Reading substitutions in a minibinder against a Runella HEAT repeat protein

The starting design is a helical minibinder of 85 residues, set against a HEAT repeat domain-containing protein from Runella, or possibly one domain of it.

Target sequence: MMNVALQLKEIAKINRPLAPDIKLIIPCRKHQYTDSLIELINEARFQKNDLLLECSLIASETDGLNNKYTDLFCKLLEENWHSSQEDIAEYLEELKDINSIDTLFSVALLDESKYDDEPIPLAKKCIWALGAINDKKSLKKLQMLATSRNPLLKEAAVAELKKLNNSFE

Starting design: DEEEEIEELIEELDAAIEEVAEKNGDEDLVEKIRLFVRVFVRNYFHKEYRKEAIKILVSIFGGDIEVFRIAIAVFAAIREKREER

This is the structural model for those sequences.
């Protein structure tokens, strides 16, 4: 059988979109490059290079997320020069790291000042991450959000709390 | 024509990569960057395909993070230049 690198070289000769051909290549996690990827993400932060950040974040997910990323992801979640905040909130949901609770809460709370019908997609993902952490502290933060004067923020927090009560742990 | 734009972008990237090759002389690195660029650029304009292409490239080039850095930096610079026009 042809290895993945040789298969990709053959695919790269094709002058057309590769979506069907790419699905034939099975990605695998052979080695963690956490320190190198953190360095690359910090390079993107220094340059404020949105594309480099996007690619580096996808690479970090592919290599395998771990709690060494939490501090950096929390910093990125609060930064506005890039467009990856929702993806990062999803990664923090996967990580379930209690060290992200304060940042997730603060970012979700930023949308409290929005108009009552203005979408809050980032805040919702932060709320889902707080629920996934399912720690005493994160649940208290959800309860605070459930008393928000913003109706969409309140509704999202209430829904997440209900979901956790229905899980039959 | 989206396919024509992709081929023009690949030609610009090949020229930039050739310039890097003249300064460094590392033929193996240059070939890896060329392969990365061709796979990445062809899927760049389709967001779902872009993510899959990056996943495959990471699986193949994993330890050569330098390939990532150079290829993406060159692409970002050329994209920024084209957006100014």
């Amino acid at each position: 059988m042809m290895n993945v690198a040789l298969q990709l070289k053959e695919i790269a000769k094709i002058n057309r979109p590769l979506a069907p051909d790419i699905k034939l290549i099975i990605p695998c996690r052979k080695h963690q490059y956490t320190d190198s990827l953190i360095e690359l993400i910090n390079e993107a932060r220094f340059q404020k290079n949105d594309l480099l950040l996007e690619c580096s974040l996808i690479a970090s997910e592919t290599d395998g997320l771990n709690n060494k990323y939490t501090d950096l992801f929390c910093k990125l979640l609060e930064e506005n020069w890039h467009s990856s905040q929702e993806d990062i909130a999803e990664y923090l949901e996967e990580l379930k790291d209690i060290n992200s609770i304060d940042t997730l809460f603060s970012v979700a709370l930023l949308d409290e000042s929005k108009y009552d019908d203005e979408p809050i997609p980032l805040a919702k993902k932060c709320i889902w991450a707080l629920g996934a952490i399912n720690d005493k502290k994160s649940l208290k933060k959800l309860q605070m959000l459930a008393t928000s004067r913003n109706p969409l923020l309140k509704e999202a927090a209430v829904a997440e709390l209900k979901k956790l009560n229905n899980s039959f742990e | 024509d989206e396919e024509e734009e992709i081929e023009e972008l690949i030609e610009e990237l090949d020229a930039a990569i050739e310039e890097v090759a003249e300064k460094n002389g590392d033929e193996d690195l240059v070939e890896k960057i060329r392969l990365f660029v061709r796979v990445f650029v062809r899927n760049y304009f389709h967001k779902e395909y872009r993510k899959e292409a990056i996943k495959i490239l990471v699986s193949i080039f994993g330890g050569d993070i330098e390939v990532f850095r150079i290829a993406i930096a060159v692409f970002a610079a050329i994209r920024e230049k084209r957006e100014e026009r």

The binder's helix 2 lies along target L8, K9 and A12 and reaches to target L51 and C55. Helix 3 crosses target C55, I58, A59 and T62, while helix 4 covers target L37, L40, L51 and L52. The contact is largely hydrophobic, with salt bridges from binder R50 to target E54 and from binder R69 to target E43.

All structures and outcomes here are computed, and no experiment backs them. Each design is compared with the parent, the best design so far. Residues belong to the binder unless marked as the target's.

Design 1. Q: What do V39→L in helix 2, I60→Y in helix 3 and F75→H in helix 4 do together? A: Predicted affinity decreases. In the parent, V39 and I60 both rest on target L8, and F75 on target L51. Two larger side chains may crowd the first leucine, and histidine is a more polar partner for the second. The variant cannot be placed reliably, so these remain inferences.

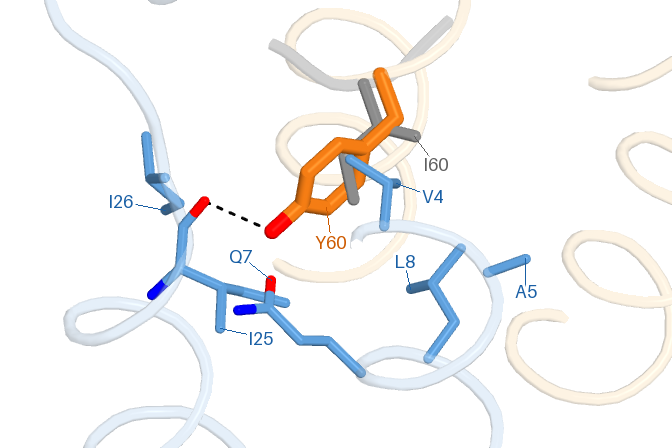
I60→Y near target Q7, L8, I25 and I26, with the old side chain gray, the new one orange and target residues blue, as in every close-up. Each close-up shows one of several predicted models, with close polar atoms joined by dashes; the text follows the consensus of the predictions, so the two can differ.

Design 2. Q: How does the binder fare with I54→E in helix 3 and F75→Y in helix 4? A: It loses predicted affinity. I54 lies against target C55 and I58, a nonpolar spot where a carboxylate would probably be costly to bury. Tyrosine adds a hydroxyl to the ring that meets target L51. With no dependable pose, the two effects cannot be separated.

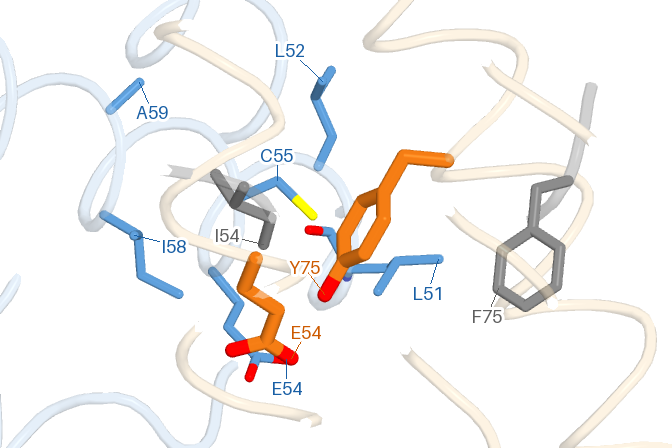
I54→E and F75→Y laid onto the parent's pose, with target L51, E54, C55 and I58.

Design 3. Q: What follows from L35→I and Y44→F in helix 2, with L57→E in helix 3? A: Predicted affinity falls. L35 touches target K9 and Y44 touches target L51, and both replacements are conservative. L57 has no steady target contact, though a charge there could disturb the binder's own packing. The new pose is uncertain, and the contacts offer no clear explanation.

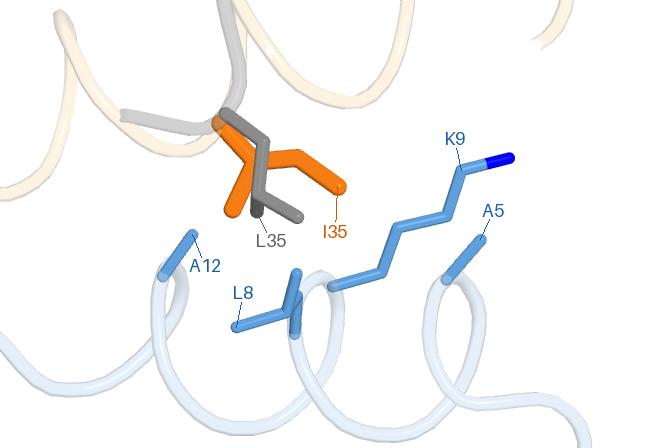
L35→I beside target A5, L8, K9 and A12.

Design 4. Q: What happens with R42→F in helix 2 and F75→M in helix 4? A: Predicted affinity increases, and this design becomes the parent. R42 gives up a hydrogen bond to the backbone of target A12, and the new ring lies against R16 and P17 in a target loop. Proline and the aliphatic stem of arginine are plausible partners for an aromatic face. M75 only grazes target L51. The pose also shifts: L35 moves from target K9 to target I11 and A12, and E3 forms a salt bridge with target R16. The gain belongs to the pair of substitutions.

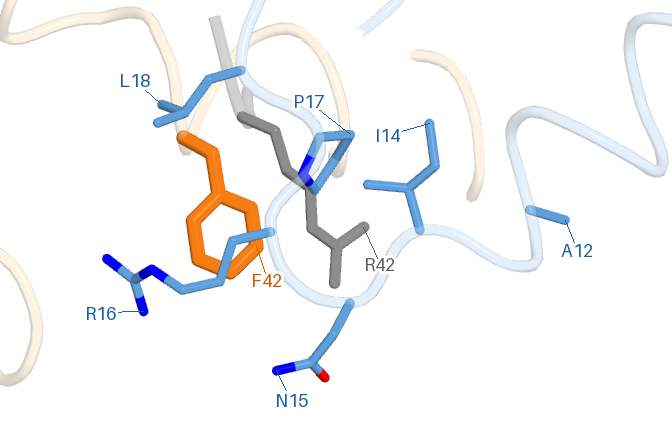
R42→F with target A12, N15, R16 and P17.

Design 5. Q: Where do R50→F and V58→L, both in helix 3, take the design? A: They lower predicted affinity. Phenylalanine cannot keep the salt bridge from R50 to target E54, which is one possible cause. Leucine enlarges the side chain that sits on target A59 and T62, but without a trustworthy pose its fit is unknown.

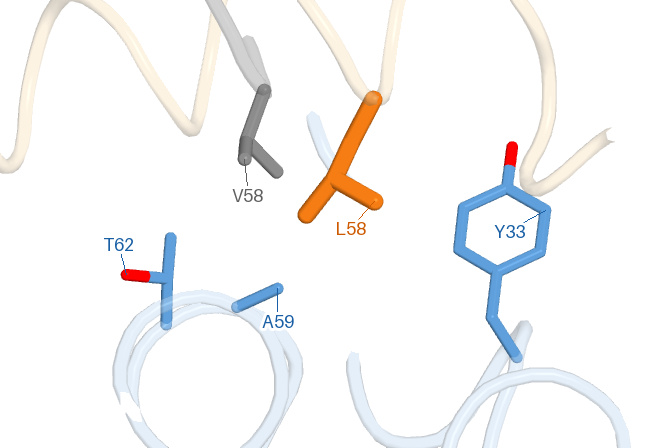
V58→L near target Y33, A59 and T62.

Design 6. Q: What is the effect of R50→H and K55→R in helix 3? A: Predicted affinity decreases sharply, and no reliable pose emerges. Histidine is shorter than arginine and mostly neutral, so it is unlikely to preserve the salt bridge to target E54. Arginine also brings a bulkier tip where K55 leans on target I58. Designs 5 and 6 both point toward keeping R50, though neither changes it alone.

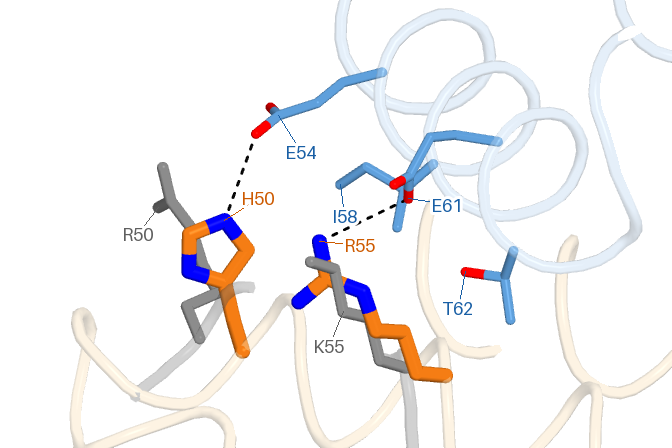
R50→H and K55→R with target E54, I58, E61 and T62.

Design 7. Q: How do V58→K in helix 3 and R79→K in helix 4 compare with the parent? A: Predicted affinity is far lower. R79 rests on target L51, and lysine keeps its charge. The larger chemical change is at V58, where a charged group replaces a nonpolar contact with target A59 and T62. Burying that charge is a plausible problem, although the variant's placement is unresolved.

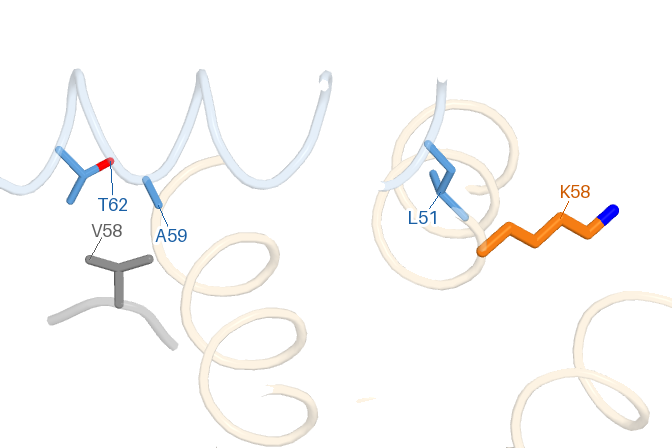
V58→K laid onto the parent's pose, with target L51, A59 and T62.

Design 8. Q: What comes of F61→W in helix 3 and F68→E in helix 4? A: The result is a large decrease in predicted affinity, with no convincing pose. F61 meets target L8, and F68 meets target A59. Tryptophan needs more room, while glutamate trades a hydrophobic ring for a charge beside a nonpolar residue. Either could upset the packing.

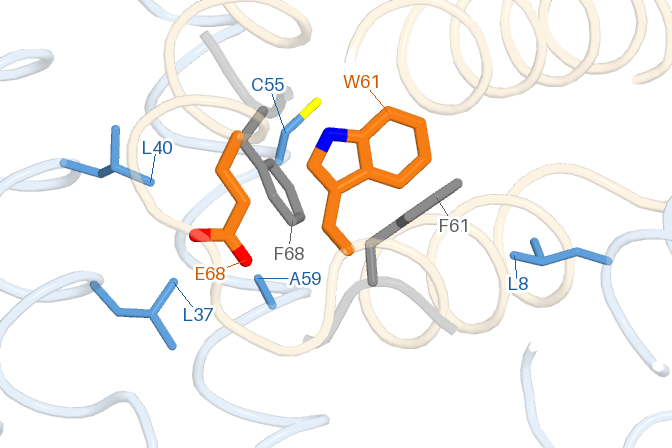
F61→W and F68→E laid onto the parent's pose, with target L8, L37, L40, C55 and A59.

Design 9. Q: What do K55→A in helix 3 and I65→F in helix 4 bring? A: Predicted affinity rises, and both substitutions are carried forward. Where I65 touches only target L40, F65 spreads across target Y33, S36, L37 and L40. Position 55 exchanges lysine's contact with target I58 for alanine's with target T62. The ring's wider hydrophobic coverage is a likely contributor, though the alanine may help too.

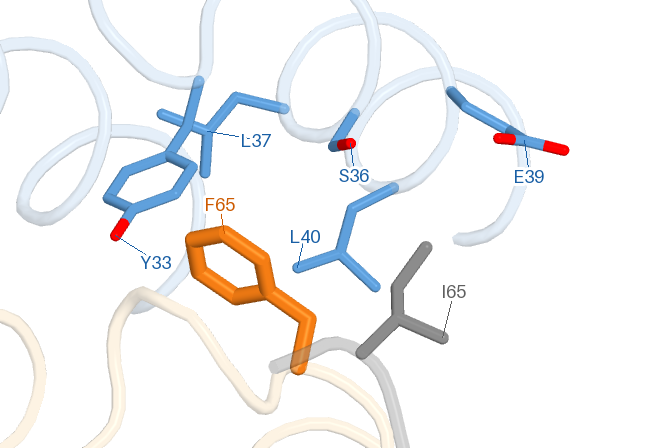
I65→F with target Y33, S36, L37 and L40.

Design 10. Q: How does the design respond to F42→L in helix 2 and I54→K in helix 3? A: Its predicted affinity drops steeply. Leucine removes the flat ring that lies on target R16 and P17, and lysine brings a charge to target C55 and I58. The pose is too uncertain to inspect, but together with design 2 this suggests that position 54 suits neither sign of charge.

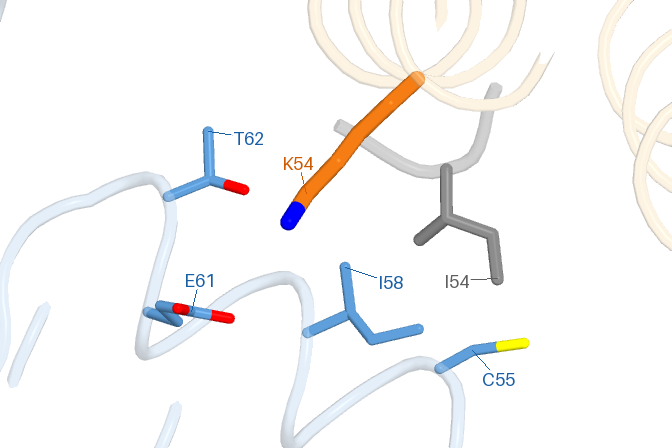
I54→K laid onto the parent's pose, with target C55, I58, E61 and T62.

Design 11. Q: What about V39→R in helix 2 with I54→F in helix 3? A: Predicted affinity decreases greatly. In this parent V39 nestles against target P17 and I22, an unpromising place for a long, charged side chain. Phenylalanine keeps position 54 hydrophobic but may be too bulky beside target C55 and I58. No firm pose is available to tell these possibilities apart.

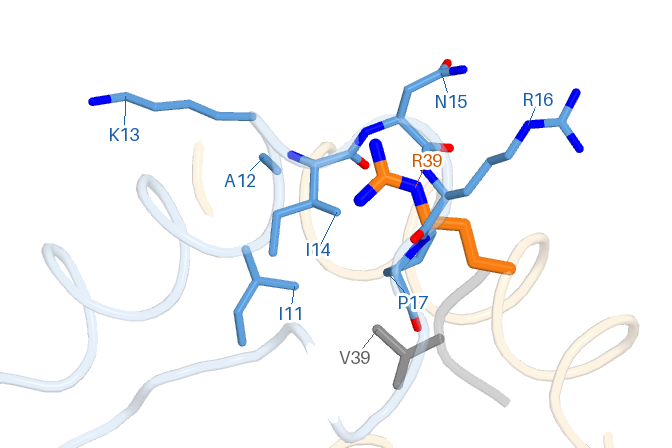
V39→R laid onto the parent's pose, with target I11, A12, R16 and P17.

Design 12. Q: What results from E18→A and V20→L in helix 1, with V58→F in helix 3? A: Predicted affinity increases, and all three enter the parent. F58 keeps valine's contacts with target A59 and T62 and adds target Y33, L37 and D63. It now shares target Y33 and L37 with F65, suggesting a patch broad enough for two rings. Positions 18 and 20 have no steady target contact before or after, so the ring is the most visible explanation, but indirect effects from helix 1 remain possible.

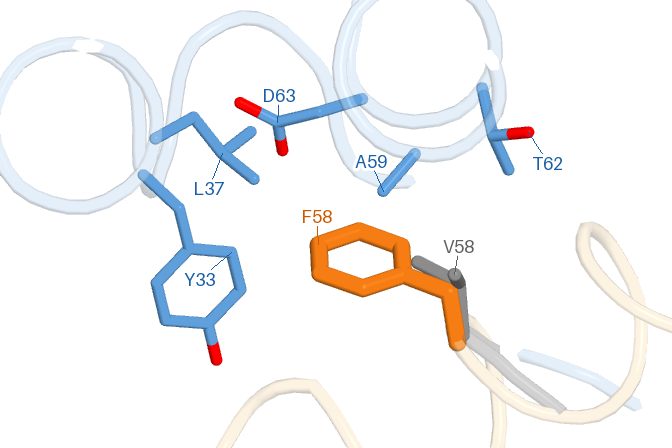
V58→F with target Y33, L37, A59, T62 and D63.

Design 13. Q: What does V39→T in helix 2 do on its own? A: It causes a large fall in predicted affinity. Threonine has nearly valine's shape, with a hydroxyl replacing a methyl, yet it only brushes target P17 and I22. R38 loses its hydrogen bond to the backbone of target N15, and F40 leaves target L51 and C55, although Y49 gains target A19. This lone substitution suggests that the site needs a nonpolar side chain as well as the matching shape.

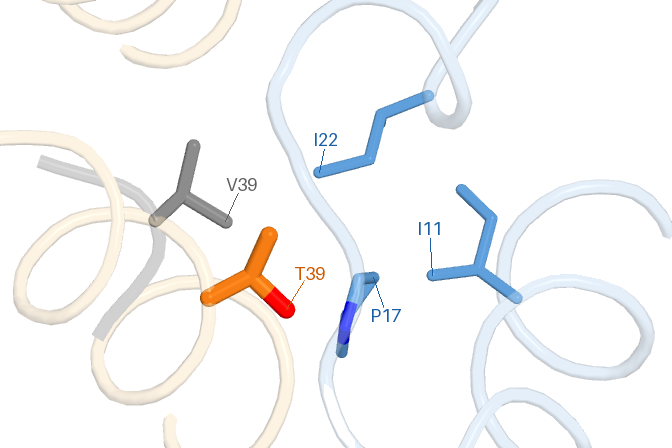
V39→T beside target I11, P17 and I22.

Design 14. Q: How do L35→Y in helix 2 and F58→W in helix 3 play out? A: Predicted affinity goes down. W58 reaches the same target residues as F58, while Y35 keeps target L8 and A12 but loses target I11. The R38 and F40 contacts lost in design 13 disappear here too. Y49 gains target A19, and E52 and I56 gain target K23, so the extra bulk may reseat the binder less favorably.

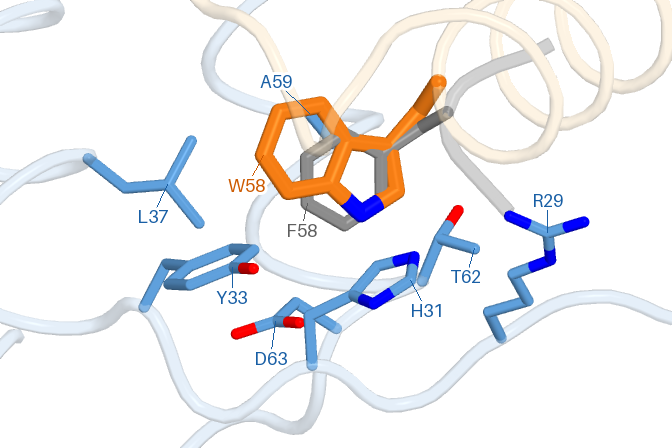
F58→W with target Y33, L37, A59, T62 and D63.

Design 15. Q: What does I54→V in helix 3 do by itself? A: Predicted affinity is essentially unchanged, and the parent keeps I54. Valine is one carbon smaller but still reaches target C55 and I58. A compact, branched hydrophobic side chain appears sufficient here.

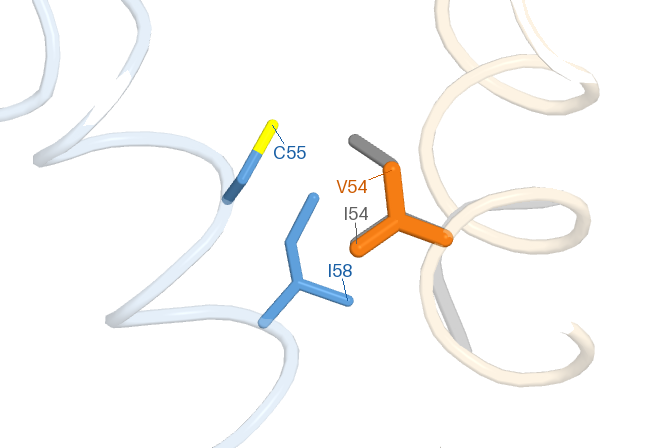
I54→V against target C55 and I58.

Design 16. Q: What is the effect of A76→V in helix 4? A: Predicted affinity increases, making this the new parent. Alanine barely reaches target N49 and L51, whereas valine sits firmly on target L51. Y44 also gains contact with that leucine, while F68 loses target C55. The single substitution accounts for the gain, probably because its added methyl groups close a small hydrophobic gap.

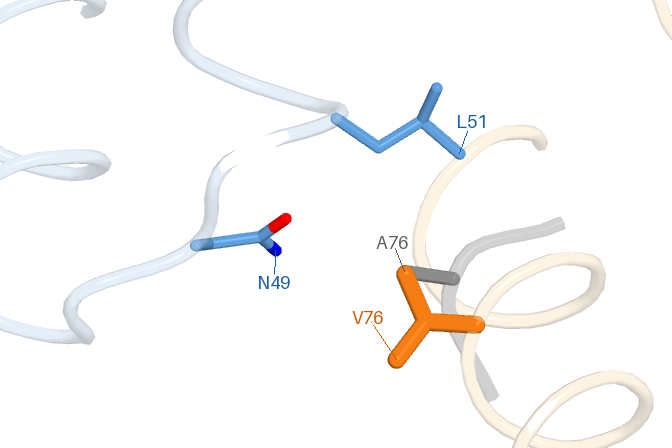
A76→V beside target N49 and L51.

Design 17. Q: What happens with N24→T in helix 1, plus I72→L and R79→H in helix 4? A: Predicted affinity decreases. Position 24 has no steady target contact either way. L72 keeps target L52 and C55 but loses target L51, which H79 meets more fully than R79 does. F40 also loses target L51, F65 loses target L40, and R69 no longer lies against target E43. F68 gains target A59 and E80 gains a hydrogen bond to target N49, apparently too little to offset the looser packing.

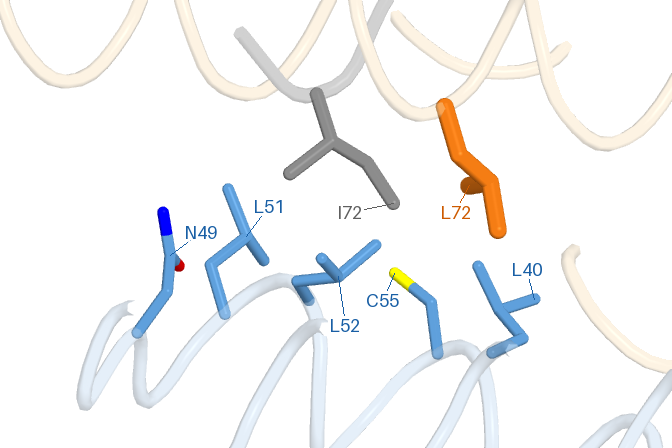
I72→L with target L40, N49, L51, L52 and C55.

The best overall is design 16, which carries E18→A, V20→L, R42→F, K55→A, V58→F, I65→F, F75→M and A76→V. Its modelled interface is confident, and its predicted affinity is far above that of the start.

Final design: DEEEEIEELIEELDAAIAELAEKNGDEDLVEKIRLFVRVFVFNYFHKEYRKEAIAILFSIFGGDFEVFRIAIAVMVAIREKREER

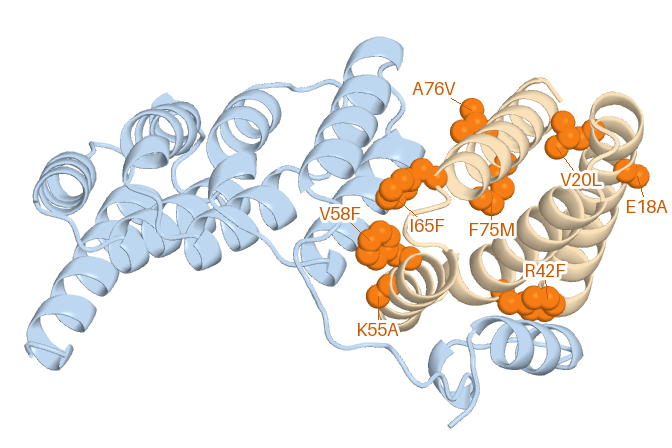
The whole final complex, with the target pale blue, the binder pale orange and side chains that differ from the start as orange spheres.

For this target, the predictions favor close hydrophobic packing on three patches. Around target Y33, L37, L40 and A59, they favor phenylalanine at binder positions 58 and 65. At target R16, P17 and I22, they favor an aromatic F42 beside a small, nonpolar V39, with L35 nearby on target L8, I11 and A12. Along target L51, C55 and I58, they favor compact, branched side chains: isoleucine or valine at 54, I72 and V76, supported by F40 and Y44. The best design also keeps salt bridges from R50 to target E54 and from R69 to target E43, and hydrogen bonds from R38 and N43 to the target's backbone.

The clearest thing to avoid is polarity at position 39. The predictions also discourage charge at 54, 58 and 68, replacing R50, and larger rings at 35, 54 and 58 than the residues in the best design. Those cautions, like the support for the added phenylalanines, come from combined substitutions and are less certain than the lessons of V39→T, I54→V and A76→V.